# Nanobody substitutions at a clostridial carboxymuconolactone decarboxylase-like protein

## Sequences and site

Target, a carboxymuconolactone decarboxylase-like domain-containing protein from Clostridia (possibly a single domain of it): MDFKEMMENFKKENGEIPKPLELLGQLDESLVVNHMTDMMFTYSKEAIPQKYKVLIALSAAIALGSQPCILNYTMRAKMAGASVQEIMEAFAIAKFSKAGTTLSSSLPALEWLVNNK

Starting nanobody (VHH): QVQLQESGGGLVQAGGSLRLSCAASGTISRFDDVGWYRQAPGKERELVASIVSGDSTYYADSVKGRFTISRDNAKNTVYLQMNSLKPEDTAVYYCAVLKWYGLDDYPAKLYWGQGTQVTVSS

Computed backbone of the complex, before any changes:
């Protein structure tokens, strides 16, 4: 799909173009097309069923702290057939992974404290 | 902005078939997720079938092998072919479209149709 077709579709569906695509497209149309092509490539991979691919993306979004991504992936996981229980497990894994990095990232401060009582 | 209109419901005998259609007033992008939900009296709405990420399908265990979801992008229409219908398939069937624009960091929006009644007599 080229940039013109992509923008025509967004306009028909919404009466407007999503702001991130509009602004990036005014600066570099090829970055918009390349991003959307990469998205299609990413979701075309078959080793992981789409439900779990979206749950992996959800966990990554939680760890990165992106609220729009978290909501987006949650809704898409539901549409792909994920249960509430499966989604909450993805949340729990991401939450614990983030907690673990809090410990390791604090290590220099903990060492300093031990050595500077 | 997207309006969804279901059709094709009705009364059918067990073992029969129905084809539900969902016409969209706006364009449904190949990136948008489409699905059919159903709600029986006194029960929660449940996802029956969906097409996600362009071409990946999901079916609830209760309908697998009997129902087929499809879409016609040229007509902005989503279909549900229901074969070998059982009385437990009796429900209001709702078309749903989740528009996420191919953007994972942009707010997705879920649109619903008004529903169409399917009644399967024994």
């Amino acid at each position: 799909m080229d940039f013109k077709e992509m923008m025509e579709n967004f306009k028909k569906e919404n009466g407007e173009i999503p702001k991130p695509l509009e602004l990036l497209g005014q600066l570099d149309e090829s970055l918009v097309v390349n991003h959307m092509t990469d998205m299609m490539f990413t979701y075309s991979k078959e080793a992981i069923p789409q439900k779990y691919k979206v749950l992996i993306a959800l966990s990554a979004a939680i760890a990165l702290g992106s609220q729009p991504c978290i909501l987006n992936y949650t809704m898409r996981a539901k549409m792909a057939g994920a249960s509430v229980q499966e989604i909450m497990e993805a949340f729990a894994i991401a939450k614990f992974s983030k907690a673990g990095t809090t410990l390791s990232s604090s290590l220099p401060a903990l060492e300093w404290l031990v050595n500077n009582k | 902005q997207v309006q969804l209109q279901e059709s094709g419901g009705g009364l059918v005998q067990a073992g029969g078939s129905l084809r539900l259609s969902c016409a969209a007033s706006g364009t449904i992008s190949r990136f948008d997720d489409v699905g059919w939900y159903r709600q029986a009296p006194g029960k929660e709405r449940e996802l029956v079938a969906s097409i996600v990420s362009g071409d990946s399908t999901y079916y609830a265990d209760s309908v697998k092998g009997r129902f087929t979801i499809s879409r016609d992008n040229a007509k902005n229409t989503v279909y549900l072919q229901m074969n070998s219908l059982k009385p437990e398939d009796t429900a209001v069937y709702y078309c749903a479209v989740l528009k996420w624009y191919g953007l994972d960091d942009y707010p997705a929006k879920l649109y619903w149709g008004q529903g169409t009644q399917v009644t399967v007599s024994s």

The site was largely helical and rich in methionine. The nanobody's CDR1 lay near target Glu13, Met39 and Met40, and CDR2 near Gln50, Met79 and Ala80. CDR3 reached from target Phe10, Pro18 and Leu21 across to Asn72 and Arg76.

All structures and binding outcomes here were computed, and none was measured in an experiment. Both chains are numbered sequentially, without an antibody numbering scheme. Each round was compared with the working design, the best nanobody up to that point.

## CDR1 and CDR3 along the target helices

Round 1, S29Y+A108L, left predicted binding essentially unchanged. Both original side chains had only grazed the target. Tyr29 reached target Met1 and hydrogen-bonded to Asn9, while Leu108 settled against target Asn72 and Arg76. The added contacts brought no clear benefit, and the starting nanobody remained the working design.

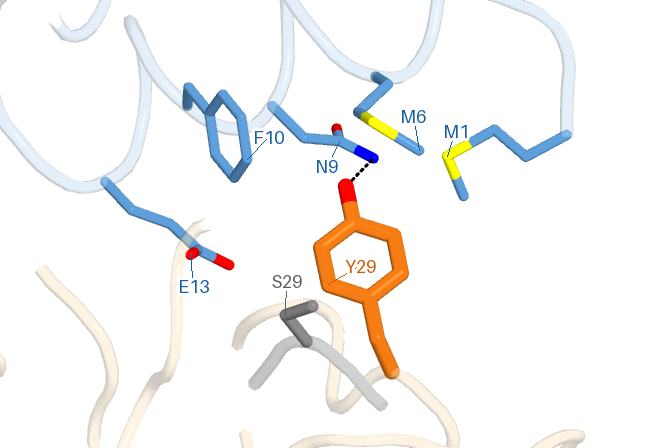
S29Y near target Met1, Asn9 and Glu13, with the old side chain gray, the new one orange and target residues blue, as in all close-ups. Throughout, dashed lines are the polar contacts of just the one model drawn; a bond that most other predictions lack is treated as absent in the text.

In round 2, G35L+L103I+Y106H, the modelled interface deteriorated severely. Leu103 and Tyr106 had covered target Pro18, Pro20 and Leu21 between them, and Gly35 had sat close to target Met79. The variant could not be placed reliably, so the cause was unresolved, and it was discarded.

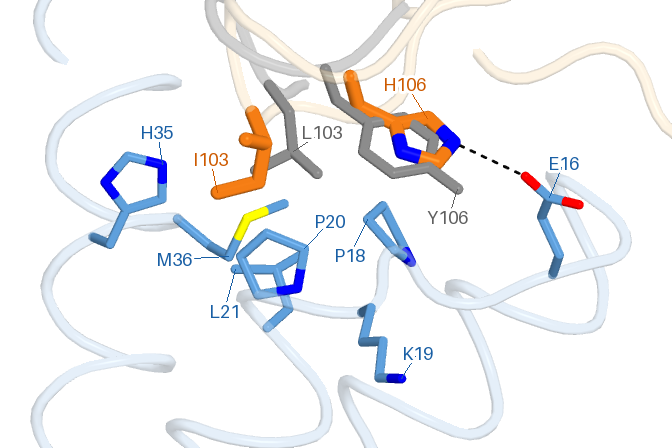
Y106H and L103I beside target Pro18, Pro20 and Leu21.

With K99R+A108K, round 3 was predicted to bind more weakly. Lys99 had formed a salt bridge with target Glu13, which Arg99 scarcely reached despite carrying the same charge. Lys108 gained contact with target Asn72, but may have sat poorly so near the positive Arg76. Neither was kept.

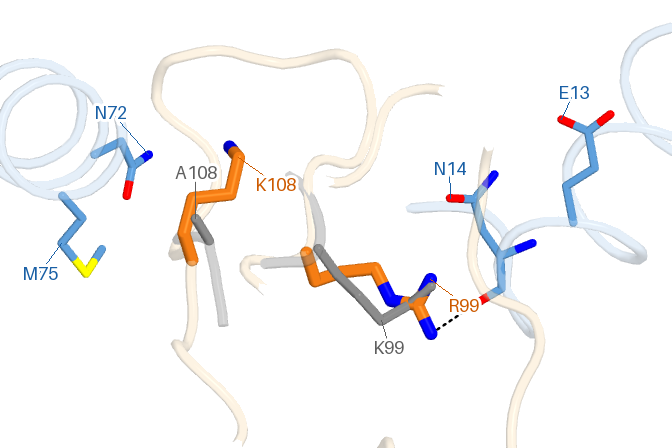
K99R and A108K with target Glu13, Asn14, Asn72 and Met75.

## The Met79 surface and neighboring loops

Round 4 introduced S50R+Y58W, and the predicted effect was strongly negative. Ser50 had hydrogen-bonded to the backbone of target Met79, and Tyr58 had rested on target Ala80 and Gly81. No dependable binding orientation emerged, possibly because the larger residues crowded this surface. The pair was dropped.

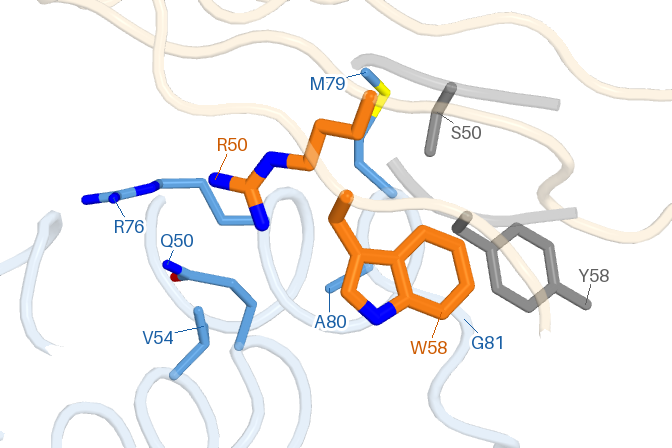
S50R and Y58W near target Gln50, Met79, Ala80 and Gly81.

S50W+G102L+D104W, in round 5, also made the modelled interface deteriorate sharply. Three small or polar residues had become bulky ones, including Asp104, whose carboxylate had hydrogen-bonded to target Tyr73. Crowding was again plausible, but the complex was too uncertain to locate it. The working design stood.

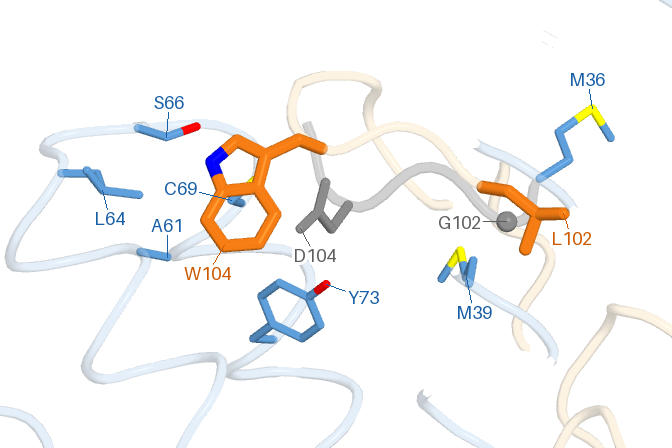
D104W and G102L with target Met36, Met39, Cys69 and Tyr73.

The round 6 variant, D33S+S56L, was predicted to bind far more weakly. Ser33 still touched target Met79, and Leu56 still touched target Gln50. Removing an acid near target Arg76 may have mattered, but the contacts did not explain so large a loss. Both substitutions were rejected.

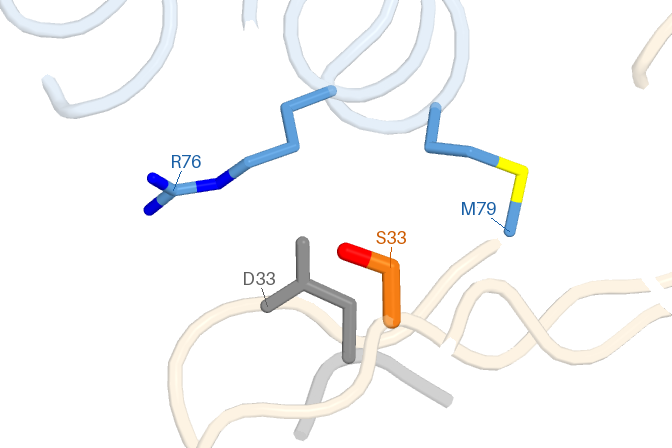
D33S beside target Arg76 and Met79.

Round 7 combined S29Y+S50L+Y101F, and the modelled interface improved. The nanobody shifted on the target, and Tyr29 now lay against target Met6 and Phe10 while hydrogen-bonding to Asn9. Leu50 gave up the serine's hydrogen bond and covered target Met79 and Ala80. Phe101, lacking the tyrosine hydroxyl, lost a hydrogen bond to target Asn14 but added contact with Leu21 and Met36.

A closer nonpolar fit probably contributed, although no substitution could be credited alone, and S29Y had been part of a neutral pair in round 1. All three entered the working design.

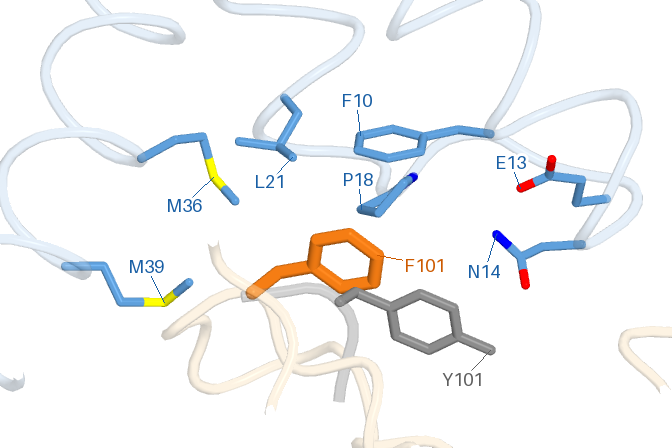
Y101F among target Phe10, Asn14, Pro18, Leu21 and Met36.

The predicted effect of L50V+G102P in round 8 was strongly negative. The shorter Val50 kept target Met79 but no longer reached Ala80, and nanobody Leu47 also lost that alanine. Pro102 made new contacts with target His35 and Met39, though its ring may have constrained a loop that glycine had left flexible. The round 7 design was retained.

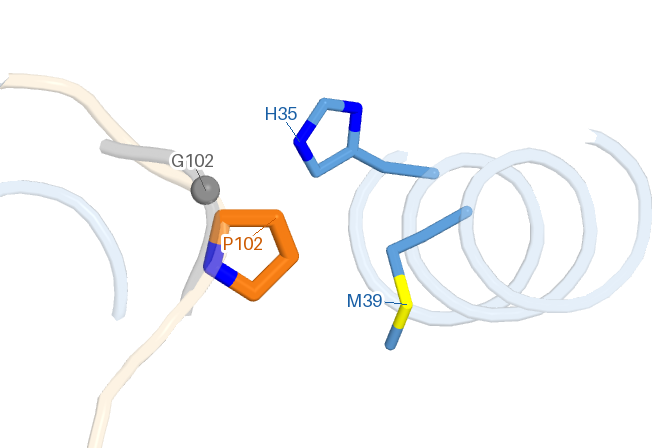
G102P next to target His35 and Met39.

## The edges of the site

Round 9, Y58D+K109E, was predicted to bind more weakly. The Tyr58 ring had spanned target Pro49 and Gln50, whereas Asp58 reached only Gln50. Neighboring nanobody Ser56 lost its hydrogen bonds to target Ser44 and Glu46. Position 109 remained marginal to target Asn14 with either charge, suggesting that the trouble lay in CDR2. Neither substitution was adopted.

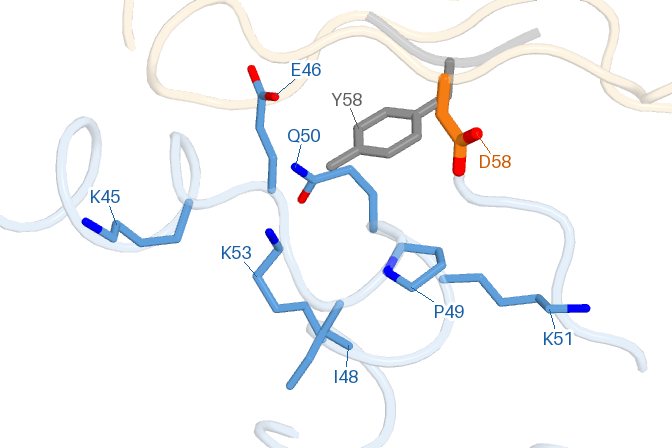
Y58D near target Glu46, Pro49 and Gln50.

The modelled interface deteriorated with V52H+Y106N in round 10. His52 touched target Gln50 as valine had. Asn106 preserved the backbone hydrogen bond to target Asn72 and the contact with Pro18, but lost the tyrosine's contact with Glu16. Reduced coverage of that target loop may have contributed, and the pair was set aside.

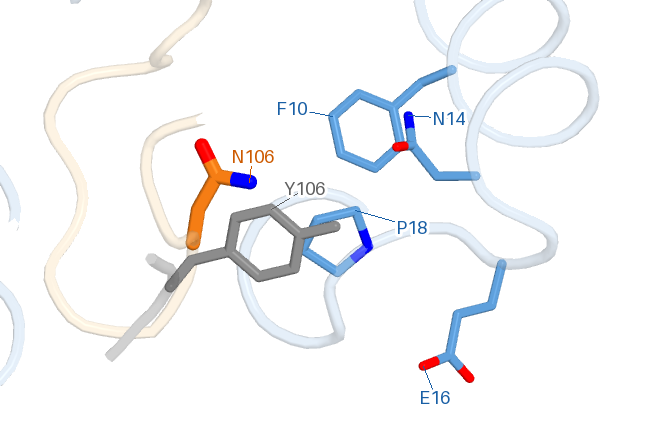
Y106N with target Asn14, Glu16 and Pro18.

A96G+L110A, in round 11, had no appreciable predicted effect. Position 96 stayed at the fringe of target Met79. Nanobody Ala110 and Trp112 gained contact with that methionine as Asp33 and Leu50 lost it, so the changes may have offset each other. The working design was unchanged.

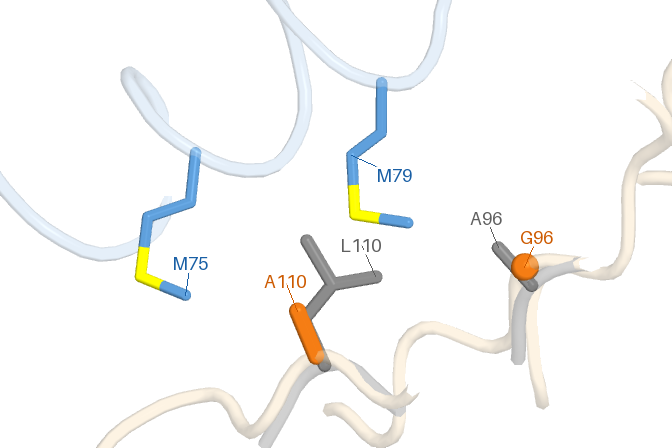
L110A and A96G near target Met75 and Met79.

Round 12 tested R30F+D33Y, for which the predicted effect was heavily negative. Arg30 had lain against target Met40, and Asp33 had by then formed a salt bridge with target Arg76, which tyrosine could not reproduce. With no credible placement of the variant, that explanation remained tentative. Both were discarded.

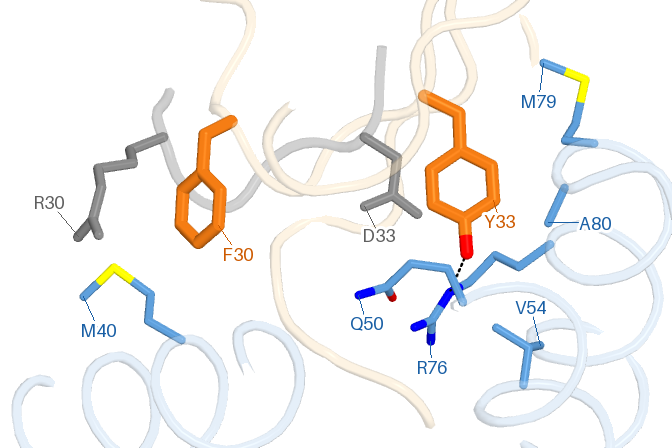
D33Y and R30F with target Met40, Arg76 and Met79.

In round 13, T27V+S56Y+L103Y was predicted to bind more weakly. Val27 kept a backbone hydrogen bond to target Glu13 but lost the one made by the threonine hydroxyl. Tyr56 lost the serine's hydrogen bonds to target Ser44 and Glu46. Tyr103 extended beyond target Pro20 and Leu21 to Leu24 and His35, but the broader contact apparently did not compensate. None was kept.

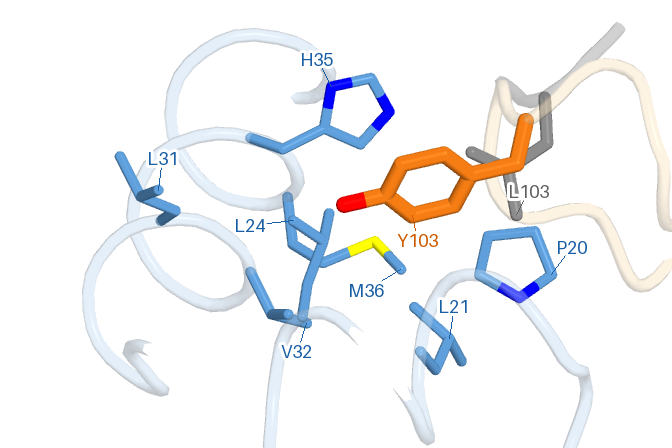
L103Y among target Pro20, Leu21, Leu24 and His35.

## The Met36 to Tyr43 helix and CDR3

Round 14 introduced S53P+G102V, and the predicted effect was positive. Both positions had been only loosely engaged. Pro53 now rested on target Met40 and Tyr43, while Val102 contacted target Leu21 and Met36 and made a backbone hydrogen bond to His35. Nanobody Lys99 also regained its salt bridge with target Glu13.

Compact nonpolar side chains appeared to fill spare room. Leucine and proline at position 102 had featured in weaker designs, so shape may have mattered, although each came with other substitutions. The pair joined the working design.

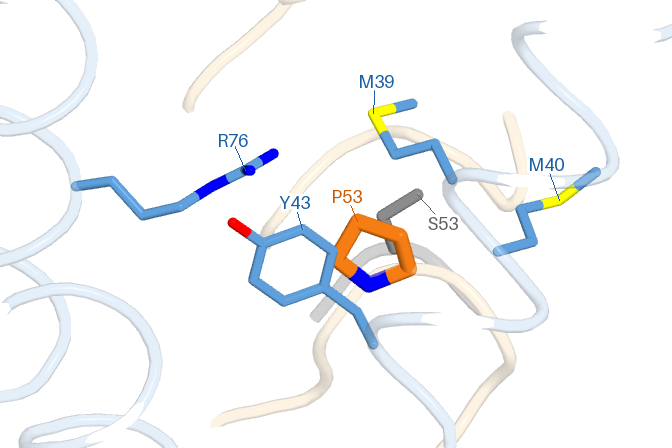
S53P beside target Met39, Met40 and Tyr43.

With W100L+A108L in round 15, the modelled interface improved. Trp100 had lain against target Met6, Asn9, Phe10 and Glu13, whereas Leu100 contacted target Arg76. Nanobody Tyr29 and Phe31 gained contact with target Phe10, perhaps using room vacated by the tryptophan. Leu108 kept the alanine's backbone hydrogen bond to target Asn72 and added packing against Asn72, Met75 and Arg76.

Because A108L had also been in the neutral round 1 pair, any benefit from it may have depended on its surroundings. Both substitutions were carried forward.

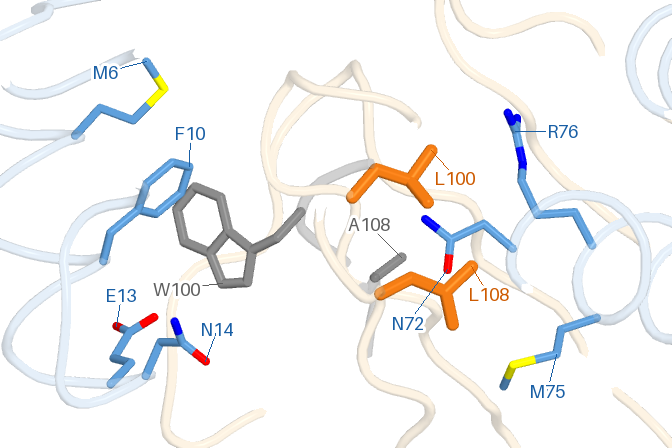
W100L and A108L with target Phe10, Glu13, Asn72, Met75 and Arg76.

## The Pro20 patch and the Glu46 loop

L103N+D105Y, in round 16, was predicted to bind much more weakly. Leu103 had covered target Pro20 and Leu21, whereas polar Asn103 made only a backbone hydrogen bond to target Asn72. Tyr105 reached target Pro20, which the aspartate had not, but nanobody Tyr29 and Phe31 lost target Phe10. The loss of nonpolar packing was a likely cause, and the variant was rejected.

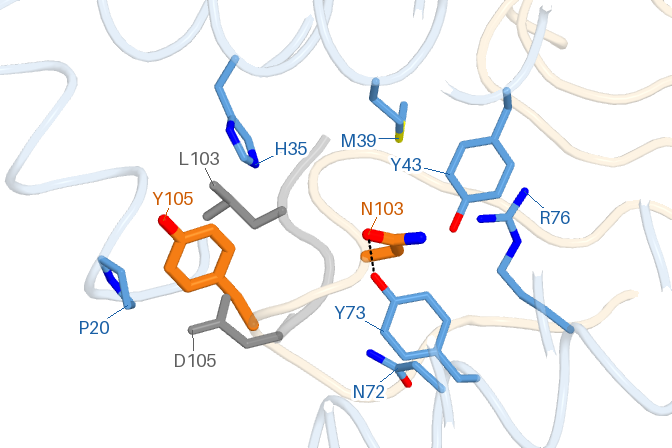
L103N and D105Y near target Pro20, Asn72 and Tyr73, with the old nanobody superimposed on the new pose.

Round 17 paired S56N+L103Q, and the modelled interface deteriorated markedly. Asn56 hydrogen-bonded to the target backbone from Tyr43 to Lys45 but lost the serine's bond to Glu46. Gln103 left target Pro20 and Leu21 for polar contacts with Glu16 and Lys19, and nanobody Thr27 lost its bonds to target Asn9 and Glu13. The new hydrogen bonds seemed a poor exchange, and neither substitution was retained.

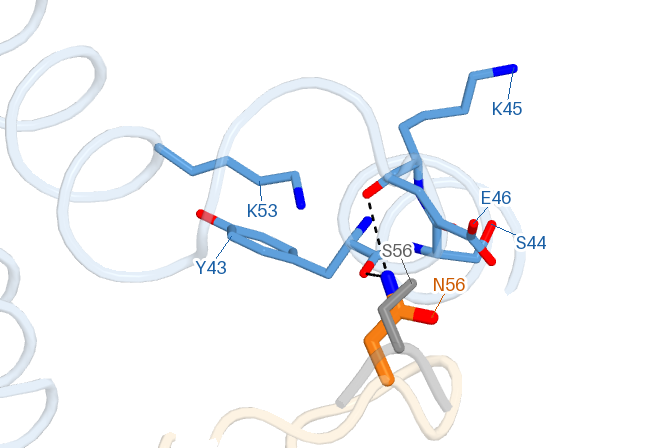
S56N beside target Tyr43, Ser44, Lys45 and Glu46.

For S56E+L98Y in round 18, the predicted effect was strongly negative. Glu56 replaced the serine's hydrogen bonds with a probably repulsive approach to target Glu46. Tyr98 kept the leucine's contacts with target Arg76 and Met79 and added a hydrogen bond to the backbone of Asn72. However, nanobody Tyr29, Phe31 and Val102 all lost target Phe10. The pair was discarded.

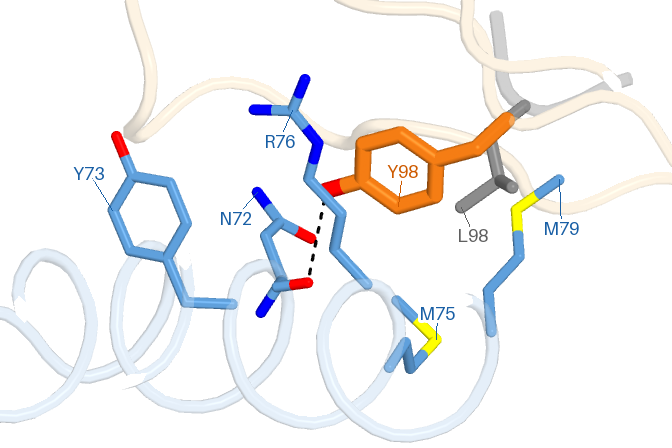
L98Y with target Asn72, Arg76 and Met79.

## The resulting complex

The round 15 design was the best overall, carrying S29Y+S50L+S53P+W100L+Y101F+G102V+A108L. It was predicted to bind far more tightly than the starting nanobody, and its interface was modelled with confidence.

Final nanobody: QVQLQESGGGLVQAGGSLRLSCAASGTIYRFDDVGWYRQAPGKERELVALIVPGDSTYYADSVKGRFTISRDNAKNTVYLQMNSLKPEDTAVYYCAVLKLFVLDDYPLKLYWGQGTQVTVSS

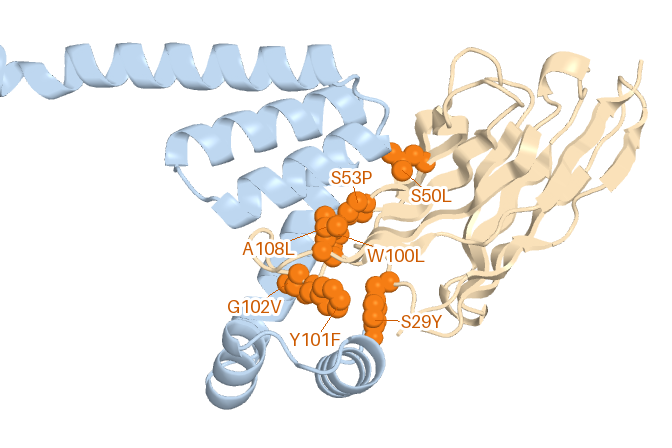
The whole final complex, with the target pale blue, the nanobody pale orange and side chains that differ from the start as orange spheres.

## What the target favors

Because substitutions were made in groups, preferences at single positions remain inferences. The predictions favored nonpolar side chains fitted to the available space. Aromatic residues at nanobody positions 29, 31 and 101 gathered around target Phe10, with valine at 102 extending the patch to Leu21 and Met36. Proline at 53 suited target Met40 and Tyr43. Leucine suited position 50 by target Ala80, position 103 on Pro20 and Leu21, and positions 98, 100 and 108 around Arg76.

The favored design also kept specific polar pairings: nanobody Thr27 with target Asn9 and Glu13, Asp33 with Arg76, Ser56 with Ser44 and Glu46, and Asp104 with Tyr73. Its tyrosines at 58 and 106 covered the target loops at Pro49 and Pro18, and its CDR3 backbone hydrogen-bonded to target Asn72.

The predictions argued against arginine or tryptophan at nanobody position 50, polar residues at 103, and removal of the acid at 33. Every variant that replaced Ser56 fared worse, including one that set a negative charge beside target Glu46. Extra bulk or additional hydrogen bonds did not reliably improve predicted binding, particularly when packing on target Phe10 or Leu21 was lost.